# Reshaping a minibinder against a YdhG-like domain

We start with a helical minibinder of 85 residues, which rests mainly its third and fourth helices against our target, a YdhG-like domain-containing protein from Fulvivirgaceae. Every structure and change in binding here is a computer prediction, not a laboratory measurement.

Here is the starting design: SAELERLAAGDPEMERFMEEMLRLIAQLEIPENKRKFLVGLGVFMEMVKDLPPEIKRRLMRQARRDMRRQIRERRREERRERRQQ

And here is the target: MKTGIKTADEYLDGLPEDVQVTLEKLRRSIRAAAPKAEEIIRYGIVVFRQGDWLVGFGAFKNHCGFYVMSNSVLKRFEKEVAGYEKATGTIRFPLDKALPAALVKSIVKARMEENEAARVLKEAKASAKKRTAKTSARKKGAKAQK

The predicted pose of the binder on its target:
Amino acid sequence: MKTGIKTADEYLDGLPEDVQVTLEKLRRSIRAAAPKAEEIIRYGIVVFRQGDWLVGFGAFKNHCGFYVMSNSVLKRFEKEVAGYEKATGTIRFPLDKALPAALVKSIVKARMEENEAARVLKEAKASAKKRTAKTSARKKGAKAQK
Amino acid sequence: SAELERLAAGDPEMERFMEEMLRLIAQLEIPENKRKFLVGLGVFMEMVKDLPPEIKRRLMRQARRDMRRQIRERRREERRERRQQ
Repeated sequence: MKTGIKTADEYLDGLPEDVQVTLEKLRRSIRAAAPKAEEIIRYGIVVFRQGDWLVGFGAFKNHCGFYVMSNSVLKRFEKEVAGYEKATGTIRFPLDKALPAALVKSIVKARMEENEAARVLKEAKASAKKRTAKTSARKKGAKAQK
Repeated sequence: SAELERLAAGDPEMERFMEEMLRLIAQLEIPENKRKFLVGLGVFMEMVKDLPPEIKRRLMRQARRDMRRQIRERRREERRERRQQ
């Protein structure tokens, strides 16, 4: 799987033609929804990162995997993905039948929203702590000058 | 966790790997961080379960190193956040 493959192009070129077509559709949908995400190879599969791991995909003997990396997002789309085999953070789909592009884009955007919400919360906490520390230092400085 | 145990059943190397990863994840204090790492572990085990043994073993070694590094970094972040509270 990871023996000498360094790019998504190399990964896909090594697959049977019908699997290549199926995963190229998934890749295009992911890139359309997350144009700034870094596309790399990790653990022998294609991984998309935008700060943190966003999504990924790979082909296996009897199925493709779309790695959503979030059970919350999978639950949010539960009805839309009901016809697919699922596992932790994962949607499995046929080698020769792509996931619907609209569904893929919606899932990727939900993952981006989830990561952004976490980032905004962390920044808000950091700013509040910085403001509190600044207020305390200002009070101490005023006393010392007095 | 029942899903993780099912994935590892009958594969002693995968069972040892799972147990080691769970011990590392247990070192985290913030539940959201634990959940993220548990999802990642489940994705990894599901992904590699049917790979040839030599490839699976190599990927587990890589994942073990990555997890140790990531858990250490996240623990330090958690401790810094607690001291600032």

On the binder's helix 3, Val39, Val43 and Met47 cover a hydrophobic patch made of target Ile45, Phe60, Tyr67 and Met69. Binder Phe44 and several helix 4 residues surround target Tyr43. Salt bridges join binder Lys36, Glu46 and Asp66 to target Asp52, Arg92 and Arg42, respectively.

Each step swaps residues in the best binder so far, which we call the incumbent.

## Glu46Val and Met47Gln

We try Glu46Val and Met47Gln, and the predicted effect is strongly negative. No reliable pose emerges. Valine cannot bridge to target Arg92, and glutamine brings a polar group to the hydrophobic patch, so either could be responsible.

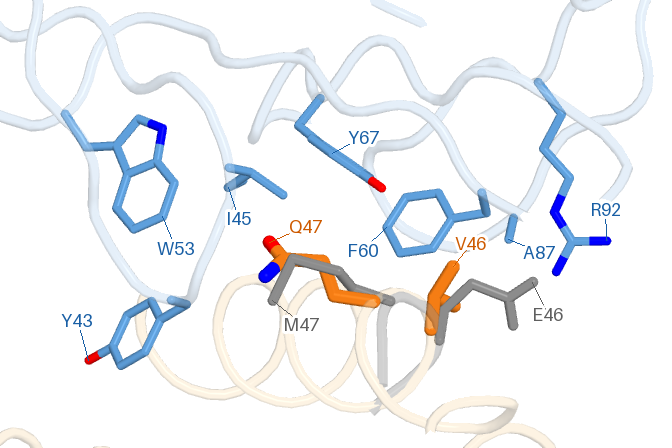
Glu46Val and Met47Gln are overlaid on the earlier pose, with old side chains gray, new ones orange, and target residues, including Phe60, Tyr67 and Arg92, blue. Dashes in these pictures mark polar contacts in a single prediction; a bond that most other predictions lack is treated as absent in the text.

## Leu59Gln and Gln84Ala

With Leu59Gln and Gln84Ala, both on helix 4, the predicted effect is negative. Position 59 loses target Tyr43 and the binder sits differently. Position 84 has no stable partner before or after, making the lost leucine the likelier cause.

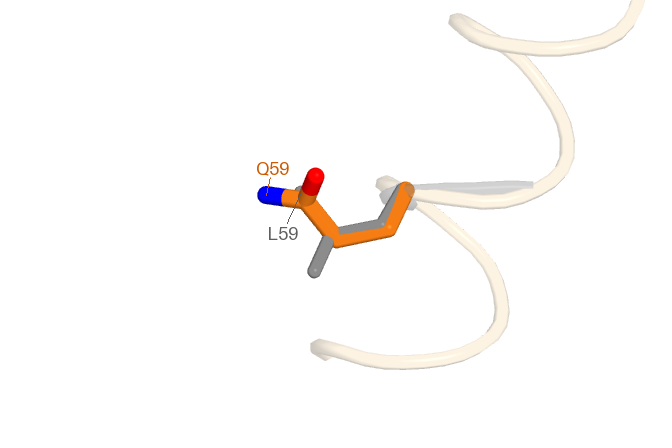
Leu59Gln appears with the old binder overlaid on the new pose.

## Phe44Tyr and Gln84Asn

Phe44Tyr with Gln84Asn has a large negative predicted effect, and the binder's placement becomes uncertain. Perhaps the added hydroxyl fits poorly where Phe44 meets target Tyr43, but we have no contacts to check.

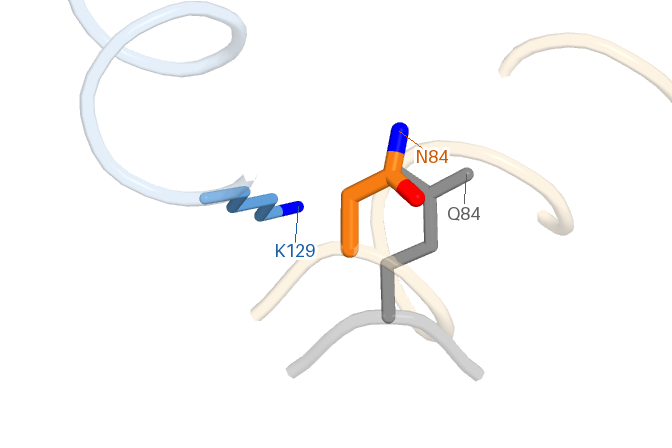
Gln84Asn is overlaid on the earlier pose near target Lys129.

## Glu46Asp and Ala63Phe

For Glu46Asp and Ala63Phe, the predicted effect is positive, and both enter the incumbent. The shorter acid keeps target Ala87 and the bridge to Arg92. On helix 4, phenylalanine offers target Tyr43 a broader surface than alanine does, plausibly improving packing. Binder Glu81 also reaches target Lys129. We cannot divide the credit between the swaps.

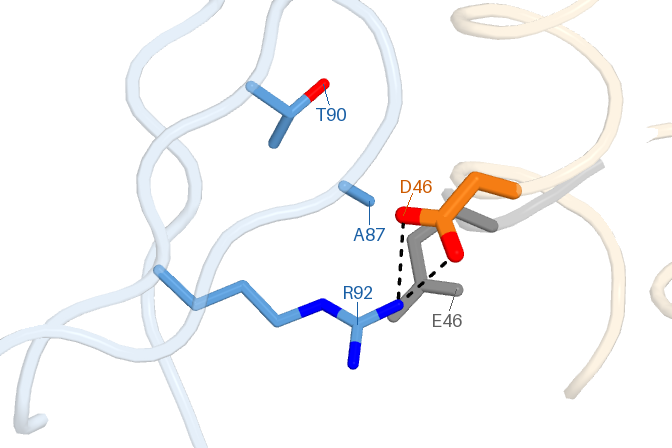
Glu46Asp is shown with target Ala87, Thr90 and Arg92.

## Glu3Gln and Val43Ser

Next come Glu3Gln and Val43Ser, with a strongly negative predicted effect. On helix 1, Gln3 still hydrogen-bonds to target Thr88, though no longer to its backbone. Ser43 bonds to that backbone but gives up valine's packing against target Tyr67, Met69 and Gly89, probably a poor trade.

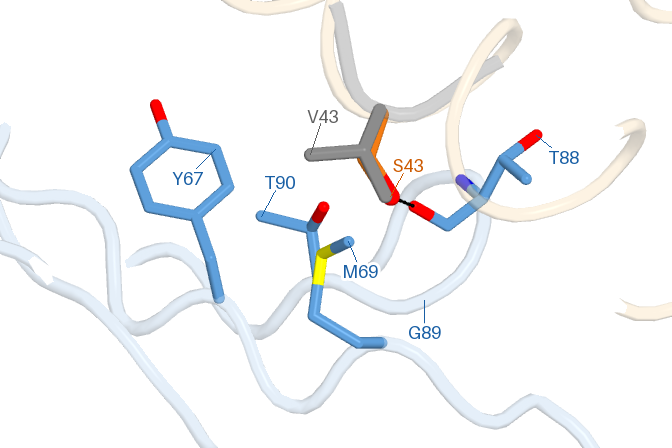
Val43Ser is shown with target Tyr67, Met69 and Thr88.

## Val39Lys and Asp46Glu

The predicted effect of Val39Lys and Asp46Glu is sharply negative, leaving no dependable pose. Glutamate already bridges to target Arg92 in the starting design, so suspicion falls on the long, charged lysine beside target Met69.

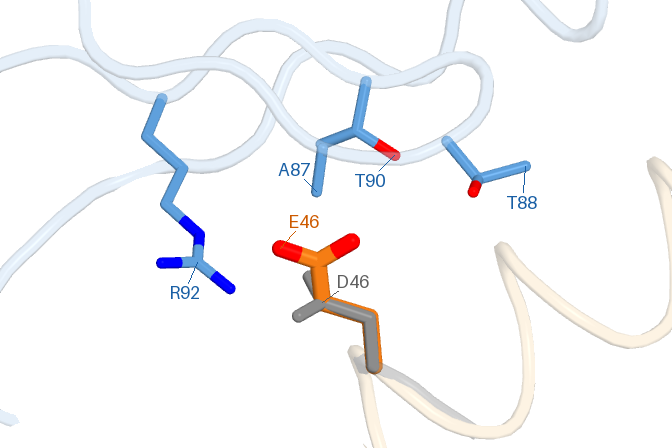
Asp46Glu is overlaid on the earlier pose near target Ala87 and Arg92.

## Asp66Ile and Gln84Leu

Asp66Ile and Gln84Leu give a large negative predicted effect, with no trustworthy placement. Isoleucine can neither pair with target Arg42 nor hydrogen-bond to target Tyr43, as Asp66 does from helix 4. That may explain it, although Gln84's contact with target Lys129 is also at stake.

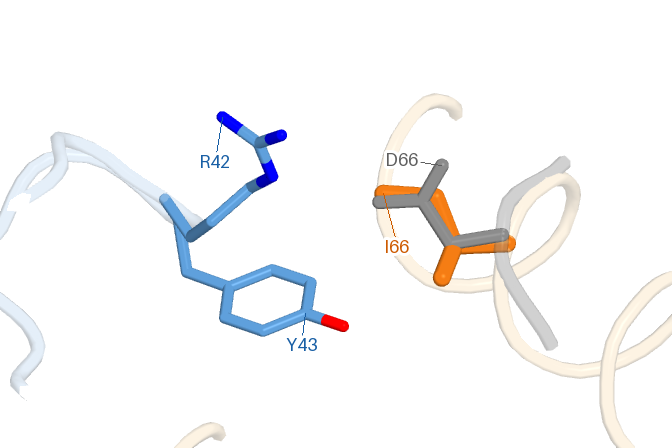
Asp66Ile appears beside target Arg42 and Tyr43.

## Gly42His and Met47Ile

On helix 3, Gly42His and Met47Ile have a positive predicted effect, and we carry both forward. Histidine rests against target Thr88, which glycine only grazes. Branched Ile47 keeps target Ile45, Phe60 and Tyr67 while releasing Tyr43. Binder Val39 also gains target Thr88, though some packing elsewhere disappears. Together, the swaps may seat this helix more snugly.

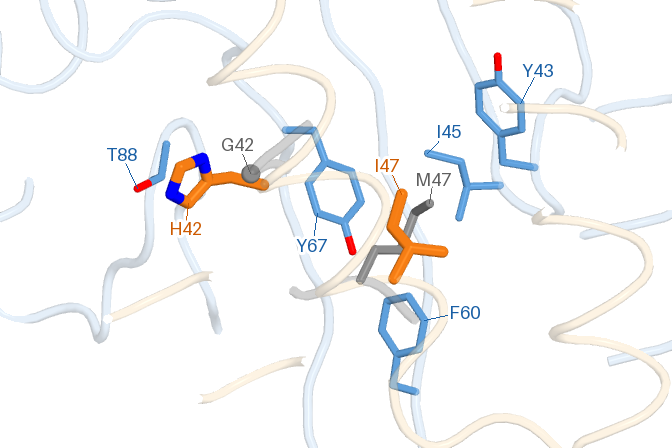
Gly42His and Met47Ile are shown with target Ile45, Phe60, Tyr67 and Thr88.

## Gln62Tyr and Asp66Glu

For Gln62Tyr and Asp66Glu on helix 4, the predicted effect is negative. Position 62 stays against target Tyr43, but Glu66 loses the links to target Arg42 and Tyr43. Since the charge is unchanged, the acid's length seems to matter here.

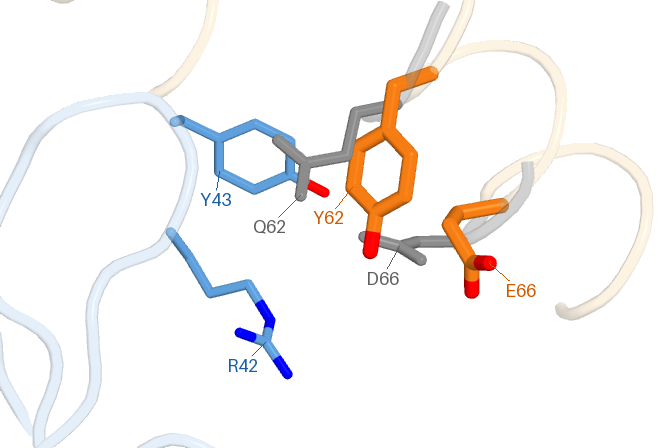
Gln62Tyr and Asp66Glu appear beside target Arg42 and Tyr43.

## Val39Ser and Glu77Gln

Val39Ser and Glu77Gln bring a strongly negative predicted effect. The small, polar serine leaves target Met69 and only brushes Thr88. On helix 4, neutral Gln77 loses the incumbent's salt bridge to target Lys122. Both losses could contribute.

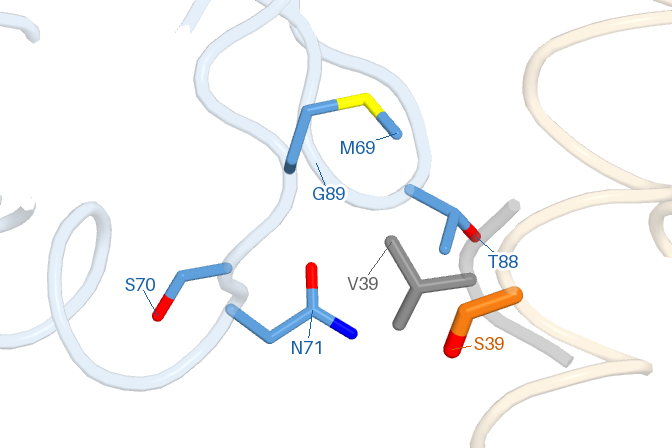
Val39Ser is shown with target Met69 and Thr88.

## Phe44Arg and Leu59Asn

With Phe44Arg and Leu59Asn, the predicted effect is negative. Arg44 moves from target Tyr43 to Trp53. Asn59 keeps target Tyr43 and bonds to the backbone of target Gly44, but loses target Met1, while binder Ile47 leaves target Phe60. The new contacts apparently do not make up for the hydrophobic ones.

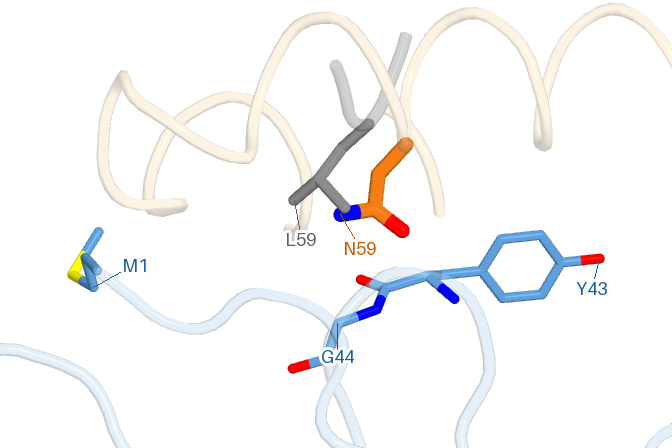
Leu59Asn appears with target Met1, Tyr43 and Gly44.

## Asp46Phe and Arg80Gly

A large negative predicted effect follows Asp46Phe and Arg80Gly. The bridge to target Arg92 disappears, and Phe46 meets target Asp52 and Met69 in an altered pose. Gly80 removes a positive charge near target Lys129, but glycine may also loosen helix 4.

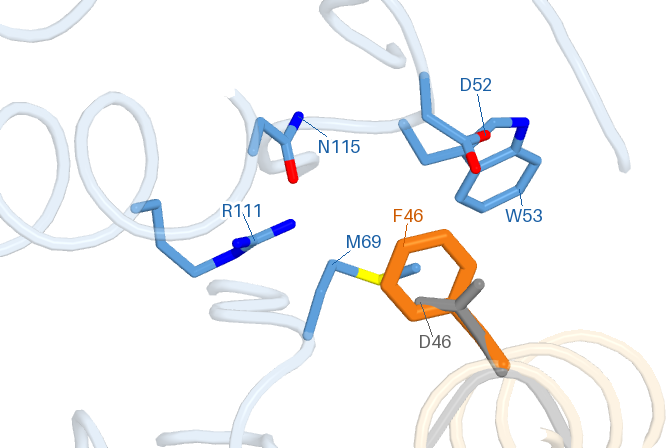
Asp46Phe appears near target Asp52 and Met69, with the old binder overlaid on the new pose.

## His42Met and Gln84Arg

The predicted effect of His42Met and Gln84Arg is negative. Met42 still lies against target Thr88, while Arg84 keeps little of glutamine's contact with target Lys129, possibly through repulsion. Yet binder Gln62 and Asp66 gain contacts with target Tyr43, so the explanation is incomplete.

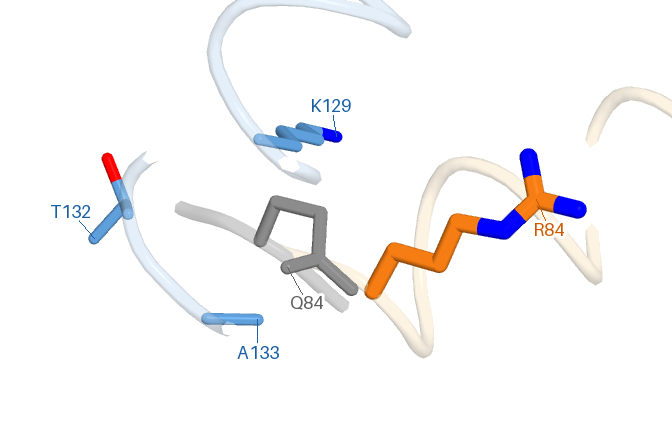
Gln84Arg is shown with target Lys129, Thr132 and Ala133.

## Ile47Met and Phe63Glu

Ile47Met with Phe63Glu has a strongly negative predicted effect and yields no convincing pose. Methionine fits at 47 in earlier incumbents, so the likelier problem is a charge replacing the ring against target Tyr43.

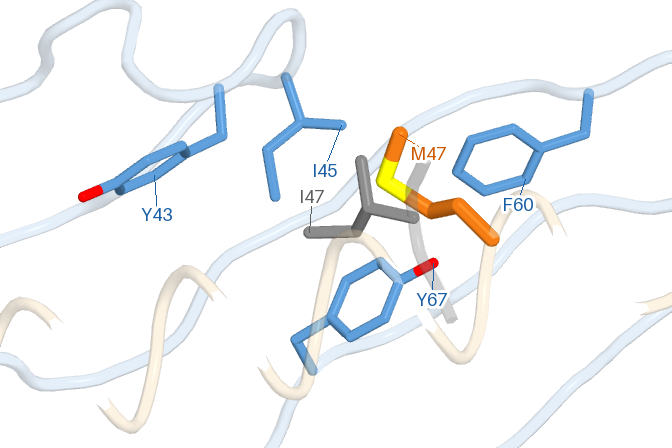
Ile47Met appears among target Tyr43, Ile45, Phe60 and Tyr67.

## Val39His and Arg80Tyr

For Val39His and Arg80Tyr, the predicted effect is strongly negative. His39 keeps target Met69 and Thr88, adds Ser70 and bonds to the backbone of Gly89. Tyr80 settles against target Lys129. These contacts look favorable and do not explain the result.

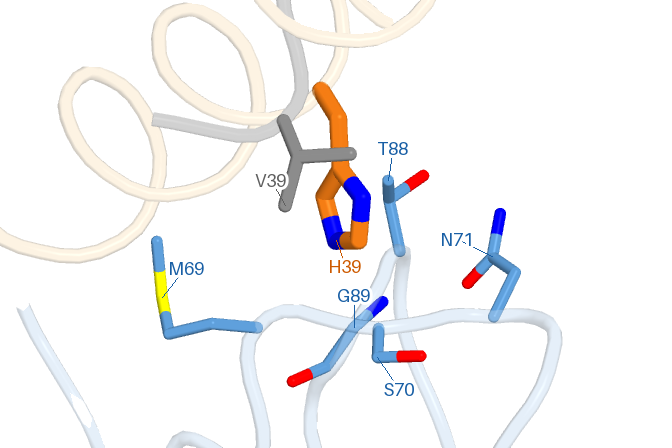
Val39His is shown with target Met69, Ser70, Thr88 and Gly89.

## Asp46Glu and Arg80Ile

With Asp46Glu and Arg80Ile, the predicted effect is about neutral, and the incumbent stays. Glu46 preserves the bridge to target Arg92, while Ile80 removes the charge near target Lys129 without finding a partner. Either acid seems acceptable at 46.

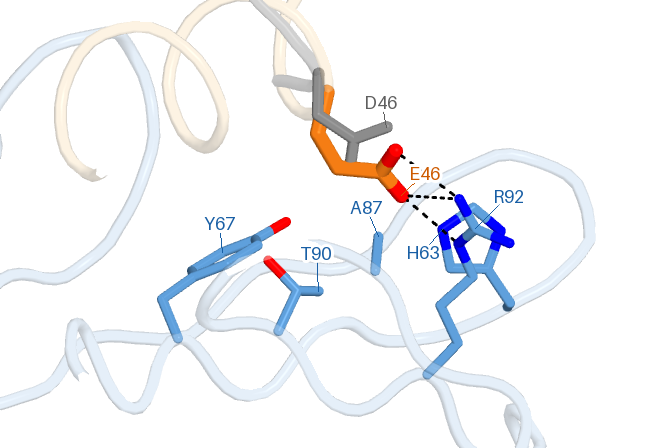
Asp46Glu appears with target Tyr67, Ala87 and Arg92.

## Glu3Val and Val39Arg

Glu3Val and Val39Arg produce a large negative predicted effect, and the pose becomes unreliable. Val3's side chain cannot hydrogen-bond to target Thr88, and arginine may be too bulky and charged for the spot beside target Met69.

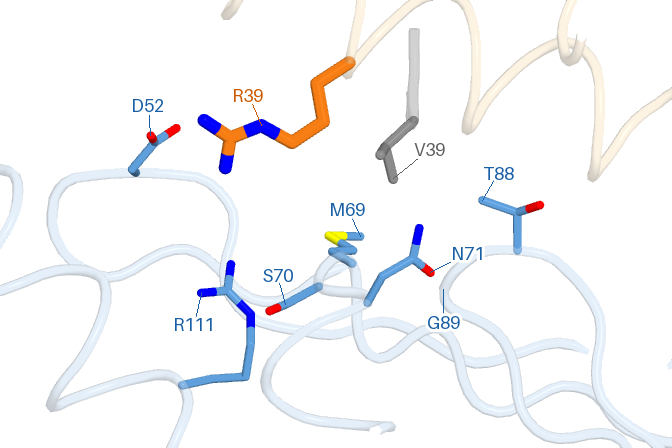
Val39Arg is shown with target Asp52, Met69 and Thr88.

## The design with Gly42His, Glu46Asp, Met47Ile and Ala63Phe

Our best design carries these four swaps. Relative to the start, their predicted effect is strongly positive, and the interface is modelled with confidence.

Here is its sequence: SAELERLAAGDPEMERFMEEMLRLIAQLEIPENKRKFLVGLHVFMDIVKDLPPEIKRRLMRQFRRDMRRQIRERRREERRERRQQ

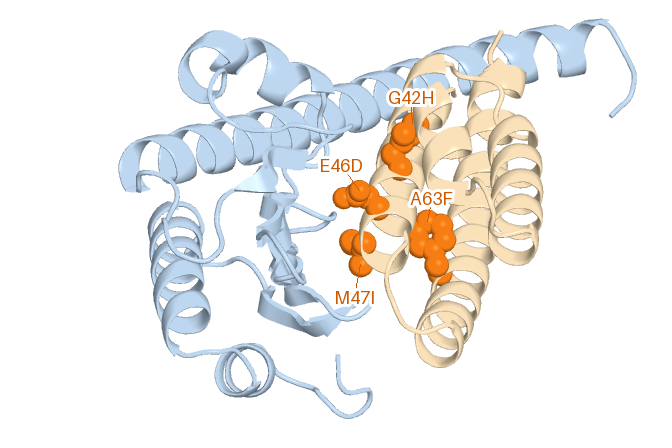
The whole complex shows the target in pale blue, the binder in pale orange, and the changed side chains as orange spheres.

So what does this target want? Because the swaps come in pairs, our reading of each position is an inference. On helix 3, the predictions favor compact hydrophobic residues, Val39, Val43 and Ile47, over target Met69, Tyr67, Phe60 and Ile45. Around target Tyr43, they favor nonpolar Phe44, Leu59 and Phe63. At target Thr88, they favor packing from binder His42 and hydrogen bonds from Glu3.

They also favor acids facing the target's arginines: aspartate or glutamate at 46 for Arg92, and aspartate at 66 for Arg42. They disfavor designs that remove those acids or put polar or charged side chains at binder positions 39, 43, 44, 47, 59 or 63, even when a new hydrogen bond appears.